Scientist: The target is the HupH protein from Bradyrhizobium: MVALPDGSLAQIRESVHAGIWRVRIGTEPAHEYVEVGAIPQIVRRAATDLTSTELLIDTPPDGAMNVQPVLAEIRERASVWQFCMNAHVINLTLLPMSVVDLTFLQQSLGNGPVQLMLRGYGACRVQATGTRNVWSVQFFNSTDNIILDTVEVGGVPIVALAADEDFQDSAGRVQEILEAYFT

The starting minibinder has 70 residues: DRAIAREFERLIARLLREYKQALAEGKESPEAVRRYYNGEMTKAARRYRRREKSSDTANFTQEFWRDFWQ

Modelled complex:
Amino acid sequence: MVALPDGSLAQIRESVHAGIWRVRIGTEPAHEYVEVGAIPQIVRRAATDLTSTELLIDTPPDGAMNVQPVLAEIRERASVWQFCMNAHVINLTLLPMSVVDLTFLQQSLGNGPVQLMLRGYGACRVQATGTRNVWSVQFFNSTDNIILDTVEVGGVPIVALAADEDFQDSAGRVQEILEAYFT
Amino acid sequence: DRAIAREFERLIARLLREYKQALAEGKESPEAVRRYYNGEMTKAARRYRRREKSSDTANFTQEFWRDFWQ
């Protein structure tokens, strides 16, 4: 699910072949197309156009004892991150974060325009925050409990991208289908 | 495969236990311990995601069109 600047919503789905995406924009009328790439461009555009470059750190409420250093780290890393740099990952599971800490963290980062649910052996949720270049990546067990909770500072998290190796395989397989179908 | 997901969950649980033990032993600073286990868990998560994507389908052409239009 991706929010667009005009207020419409886009749905994206990756096919069984990595790097081949079905995109549906709107509902009536819906505009649908296929895109080949690591991730649909609307994801990158939304994450750039509908997010703030400024992370404002308000005074934490009582009980939020551990969140302020985390927010400071996020802001510092976001200020120096550039395209093609590795993402900086903050593992919230390793930190003594209370529910109040986590709530304040989420409120400070804000809600962003991108929510991806990655299918696999267990659920993985990738969410753009309201802060540019800051993402939430969460892994769940089979009972829908979070087992790994992270914040990434960088571009679209690599776990959501078709890898170059997988993308090249899918491109070759699509070419084989087209050659077989149209010859 | 649920076995790969359970293996991943067990690995994360083991790394978390080792992390807590390393903090309790106090041989290294808490920041150094956190940095190490942050790295290990990040690598584990990326490896888990890659194993999930590794597959070979016998009905490539038919499955492609079905998935594409659903």

Where do they meet?

Colleague: The binder's three helices cover target strands bearing N91, F139 and L148, loops around H17 and Y121, and helical residues including L94 and I177. All structures and binding outcomes here are predicted from modeled complexes, not measured.

Scientist: Binder A45, in helix 2, rests against target F139. Is binding up, down or flat after A45→V?

Colleague: Down, in the prediction, so the start remains the current lead. The variant has no reliable placement on the target, possibly because branched valine needs more room than alanine.

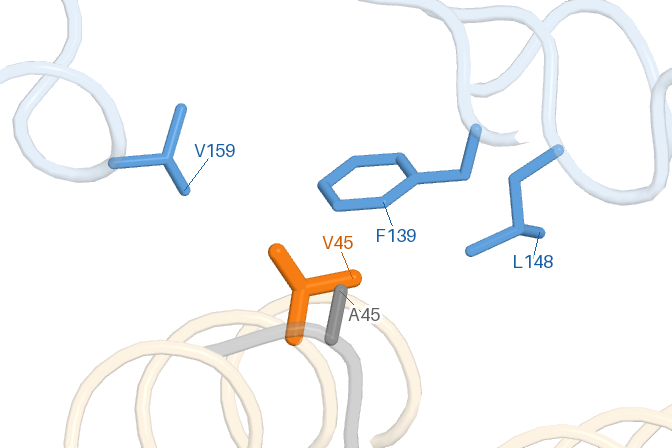
Binder edit A45→V, with the old side chain gray, the new one orange, and target F139, L148 and V159 blue. Here and below, any dashes link polar atoms that lie close in one sampled model; the discussion ignores those that don't recur across predictions.

Scientist: Binder I4, in helix 1, has no lasting target contact, while E52, in helix 2, hydrogen-bonds to the backbone of target G120 and Y121. Is I4→L with E52→Y likely to strengthen binding?

Colleague: No, it is predicted to be about neutral, and neither is kept. L4 stays free, and Y52 lies against target G120 without the hydrogen bonds. Perhaps ring packing offsets their loss.

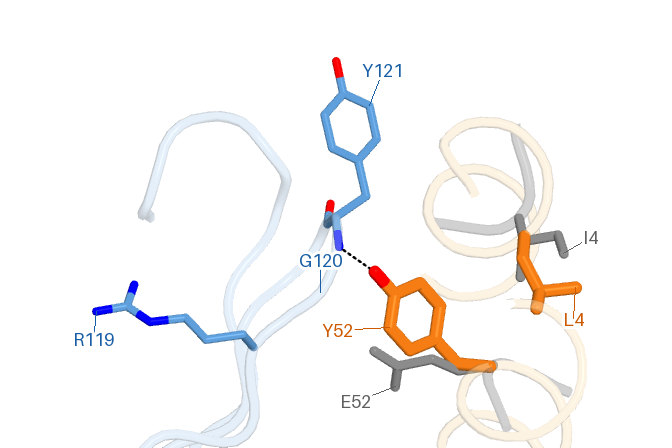
Binder edits E52→Y and I4→L, with target R119, G120 and Y121.

Scientist: Binder Y48, in helix 2, touches target F139 and hydrogen-bonds to the G122 backbone. Binder loop residue F60 meets target H17, R173 and I177. Does binding go down with Y48→F and F60→L?

Colleague: No, predicted binding stays roughly level, and the current lead stands. F48 still meets target F139, suggesting the hydroxyl is dispensable. L60 disengages and binder N38 leaves target N91, but binder W69 gains target R22 and V34, which may compensate.

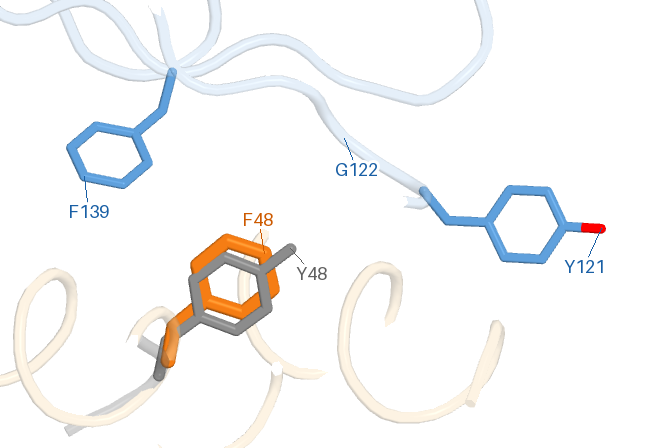
Binder edit Y48→F, with target Y121, G122 and F139.

Scientist: Binder M41, in helix 2, nestles against target L94 and L148. Does M41→Y weaken or strengthen binding?

Colleague: It weakens predicted binding and is dropped. No dependable complex emerges. Flexible, nonpolar methionine may fit these leucines better than a rigid ring with a polar tip.

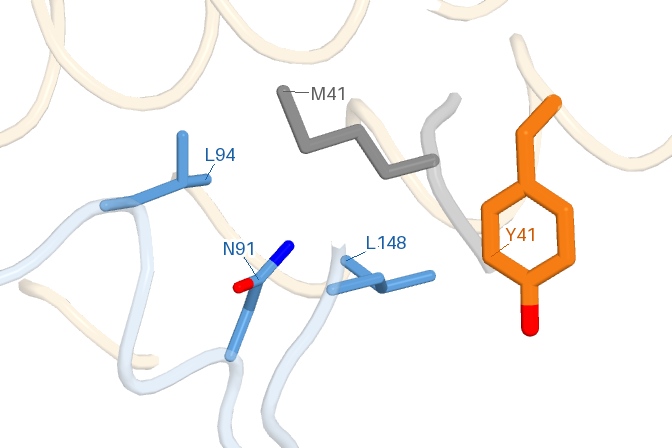
Binder edit M41→Y, with target N91, L94 and L148.

Scientist: Binder N38, in helix 2, hydrogen-bonds to the target V89 backbone and touches N91. Up, down or flat after N38→S?

Colleague: Up, by prediction, making this the current lead. Serine only grazes target V89, N91 and L94, while binder R49 gains contact with target F139 and loses its hydrogen bond to the V159 backbone. A smaller side chain may let the helix settle, though the contacts offer no clear explanation.

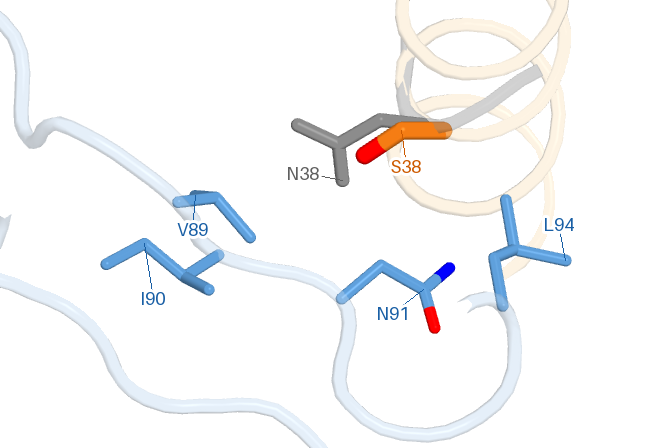
Binder edit N38→S, with target V89, I90, N91 and L94.

Scientist: Binder R34, in helix 2, lies along target L94 and L95. Is R34→Y likely to strengthen binding?

Colleague: No, it is expected to weaken it greatly, so the current lead is unchanged. The binder's placement becomes uncertain. The edit removes a positive charge and a flexible chain, but no contacts show whether either matters.

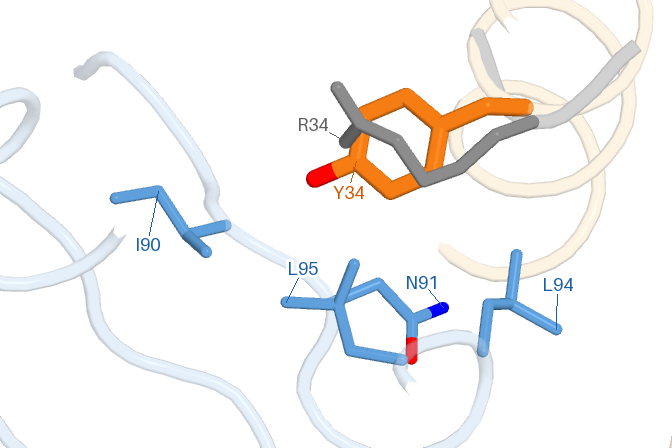
Binder edit R34→Y, with target I90, N91, L94 and L95.

Scientist: Binder Y37, also in helix 2, just brushes target L94. Does binding go down after Y37→G?

Colleague: Yes, predicted binding falls sharply, and Y37 stays. There is no trustworthy bound arrangement. With so little direct contact to lose, the likelier cause is that glycine destabilizes the helix or removes support within the binder.

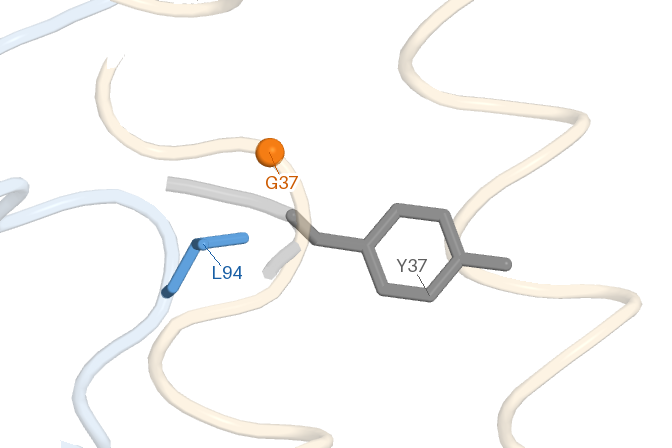
Binder edit Y37→G, with target L94.

Scientist: With S38 in place, binder A45 still touches target F139. Is binding up, down or flat after A45→V in this background?

Colleague: Far down, as computed, so alanine stays. Again the binder finds no clear position, consistent with a space too tight for valine whichever residue occupies position 38.

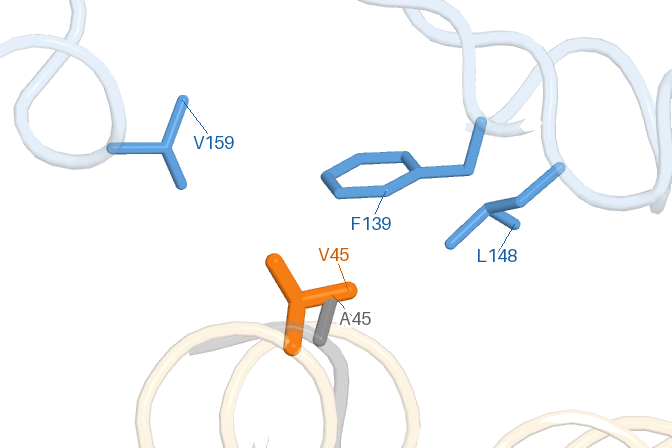
Binder edit A45→V, with target F139, L148 and V159.

Scientist: Binder M41 contacts target L94 and L148, while F64, in helix 3, has no stable target partner in the current lead. Is M41→F with F64→D likely to strengthen binding?

Colleague: No, the prediction is much weaker binding, and the pair is discarded. The complex is too uncertain to read. A ring at 41 may crowd the leucines, as suspected for tyrosine, but this variant cannot separate the edits.

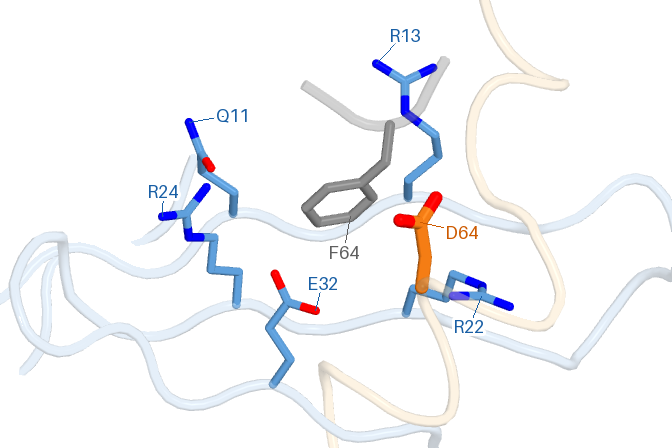
Binder edit F64→D, with target Q11, R13, R22, R24 and E32.

Scientist: Binder R34 touches target L94 and L95, and S54, farther along helix 2, makes no persistent contact. Does binding go down when R34→Y comes with S54→R?

Colleague: No, predicted binding goes up instead, and both join the current lead. Y34 lies against target N91, L94 and L95 and hydrogen-bonds to the N91 backbone. R54 forms a salt bridge with target D166. Since R34→Y alone fares badly in the same background, S54→R makes the difference, perhaps by anchoring the helix so tyrosine can seat. Whether Y34 adds anything beyond R54 is unknown.

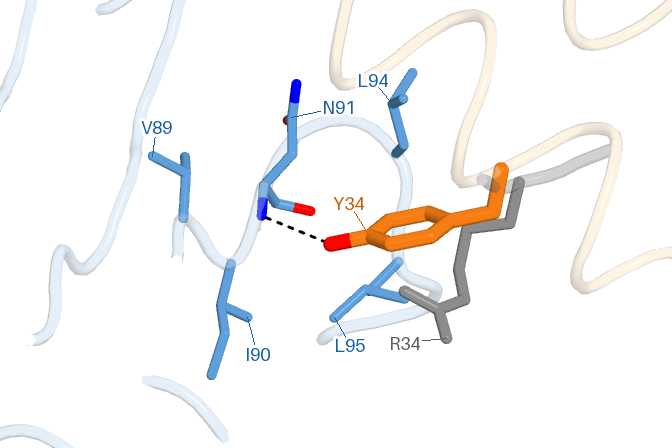
Binder edit R34→Y, with target V89, I90, N91, L94 and L95.

Scientist: Binder D56, late in helix 2, lightly touches target V16. Does D56→Q weaken or strengthen binding?

Colleague: It strengthens modeled binding and is carried forward. Q56 only skims target V16, R119 and G120, but the binder's F68 backbone gains a hydrogen bond to target R22, and binder W69 meets target V34. A longer, neutral side chain may suit these loops and help helix 3 settle.

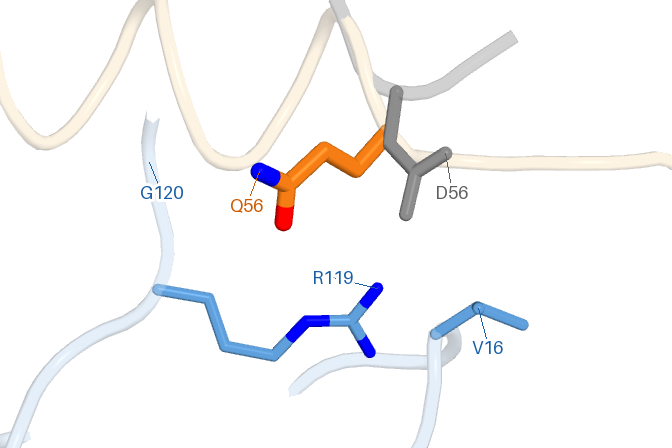
Binder edit D56→Q, with target V16, R119 and G120.

Scientist: Binder A45 sits against target F139, and R54 now only grazes target E165 and D166. Up, down or flat after A45→F with R54→E?

Colleague: Down steeply in the prediction, so neither is kept. No convincing complex forms. Phenylalanine may overfill the space at 45, and glutamate may repel the acidic target pair, but their shares cannot be separated.

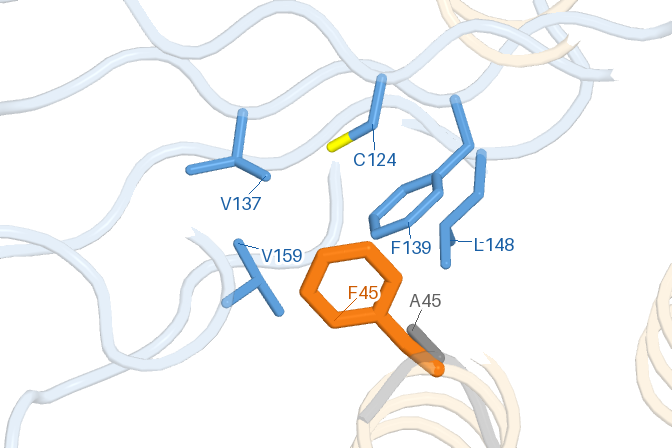
Binder edit A45→F, with target C124, V137, F139, L148 and V159.

Scientist: Binder Y19, in helix 1, leans on target L94 and hydrogen-bonds to its backbone. Is Y19→I likely to strengthen binding?

Colleague: No, a large loss is predicted, and Y19 stays. The binding geometry is unresolved. Isoleucine is shorter and has no hydroxyl, so it probably cannot replace tyrosine's combination of reach and hydrogen bonding.

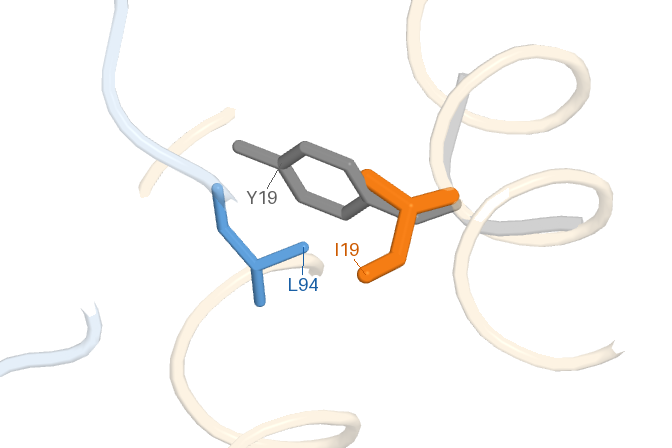
Binder edit Y19→I, with target L94.

Scientist: Binder Y48 engages target F139 and the G122 backbone. Binder F68, in helix 3, touches target S15, R22 and V34, with its backbone hydrogen-bonded to R22. Does binding go down with Y48→T and F68→H?

Colleague: Yes, computed binding drops, and the current lead stands. Neither new residue holds a contact. The binder shifts, with F64 leaving target S15 and H17, and W65 leaving target I177. Smaller, more polar side chains probably cover these surfaces poorly, though either edit could be responsible.

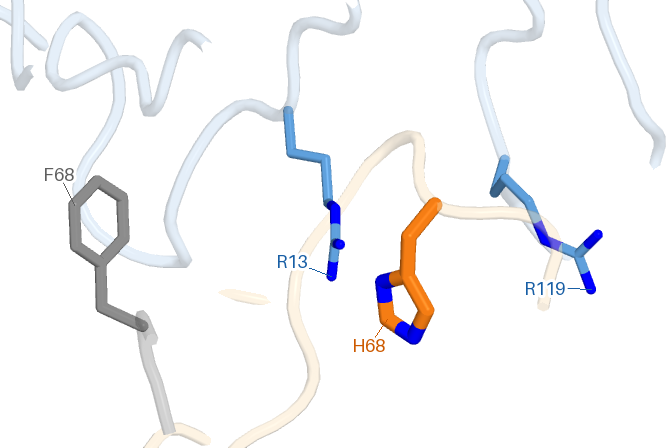
Binder edit F68→H, with target R13 and R119.

Scientist: Binder A5, in helix 1, touches target Y121, and K53, in helix 2, forms a salt bridge with target E14. Does A5→R with K53→F weaken or strengthen binding?

Colleague: It weakens predicted binding, so both are dropped. R5 adds a hydrogen bond to the target Y121 backbone, while F53 touches target E14 without pairing its charge. As the binder shifts, its E9 trades a hydrogen bond to target N141 for one to the S142 backbone and leaves I147. Binder W65 also loses target I177. The lost salt bridge or the added bulk at 5 could be the cause.

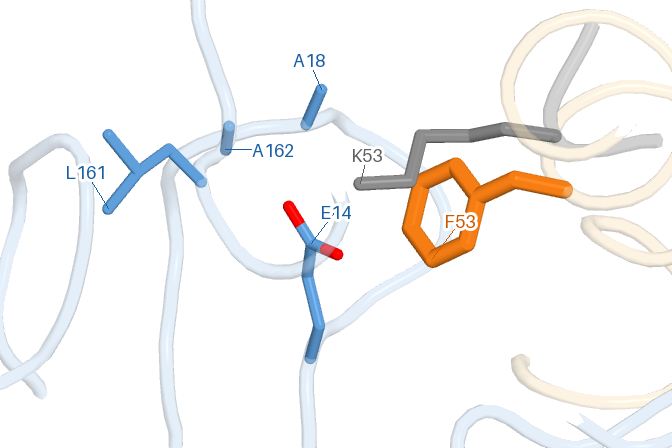
Binder edit K53→F, with target E14, A18, L161 and A162.

Scientist: Binder F60 contacts target H17 and I177, and binder F64 contacts target S15 and H17. Up, down or flat after F60→A with F64→D?

Colleague: Up, as predicted, and this becomes the current lead. A60 rests on target V16, which D64 only brushes. Binder W65 gains target S15 and H17, and binder Q56 hydrogen-bonds to the target R119 backbone. Removing both rings may make room for tryptophan, though neither edit earns the credit alone. That D64 is tolerated here points toward M41→F in the earlier pairing, although the backgrounds differ.

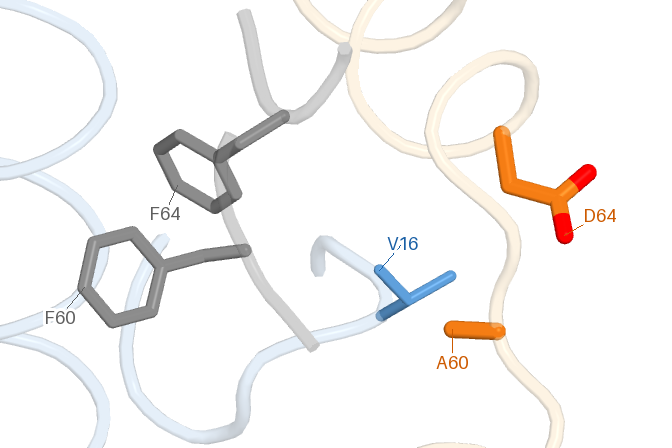
Binder edits F64→D and F60→A, with target V16.

Scientist: Which design ranks best overall?

Colleague: The one carrying R34→Y, N38→S, S54→R, D56→Q, F60→A and F64→D, predicted to bind far better than the start: DRAIAREFERLIARLLREYKQALAEGKESPEAVYRYYSGEMTKAARRYRRREKRSQTANATQEDWRDFWQ

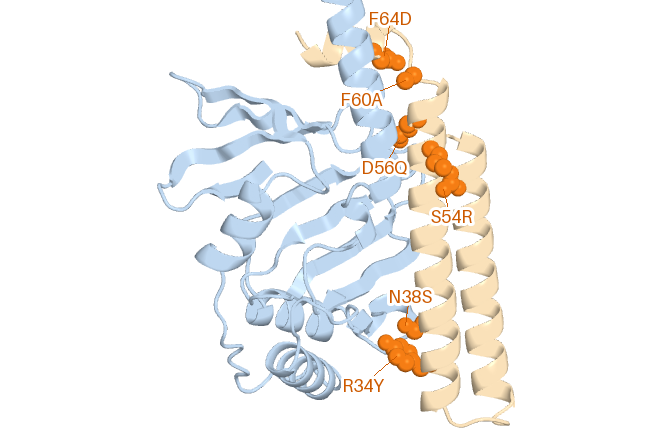
The whole final complex, with the target pale blue, the binder pale orange and side chains differing from the start as orange spheres.

Scientist: What does this target want from a binder?

Colleague: The predictions favor well-fitted nonpolar contacts edged by hydrogen bonds to the target's backbone. Around target L94, that means binder Y19, flexible M41 and small S38, with Y37 probably supporting the helix. Y34 is favored only alongside positively charged R54. Around target F139, they favor tiny A45 and an aromatic ring at binder position 48. Binder F8, E9 and R49 also line the modeled interface, though no variant tests them.

Near target residues 13 to 22, the favored binder pairs K53 with target E14, carries neutral Q56, and lays W65, F68 and W69 on the surface, with smaller residues at 60 and 64. Much of that evidence comes from paired edits.

The predictions disfavor larger residues at binder position 45, rings at 41, glycine at 37 and isoleucine at 19. Less certainly, they argue against a negative charge at 54, losing the positive charge at 53, or shrinking 48 and 68 together.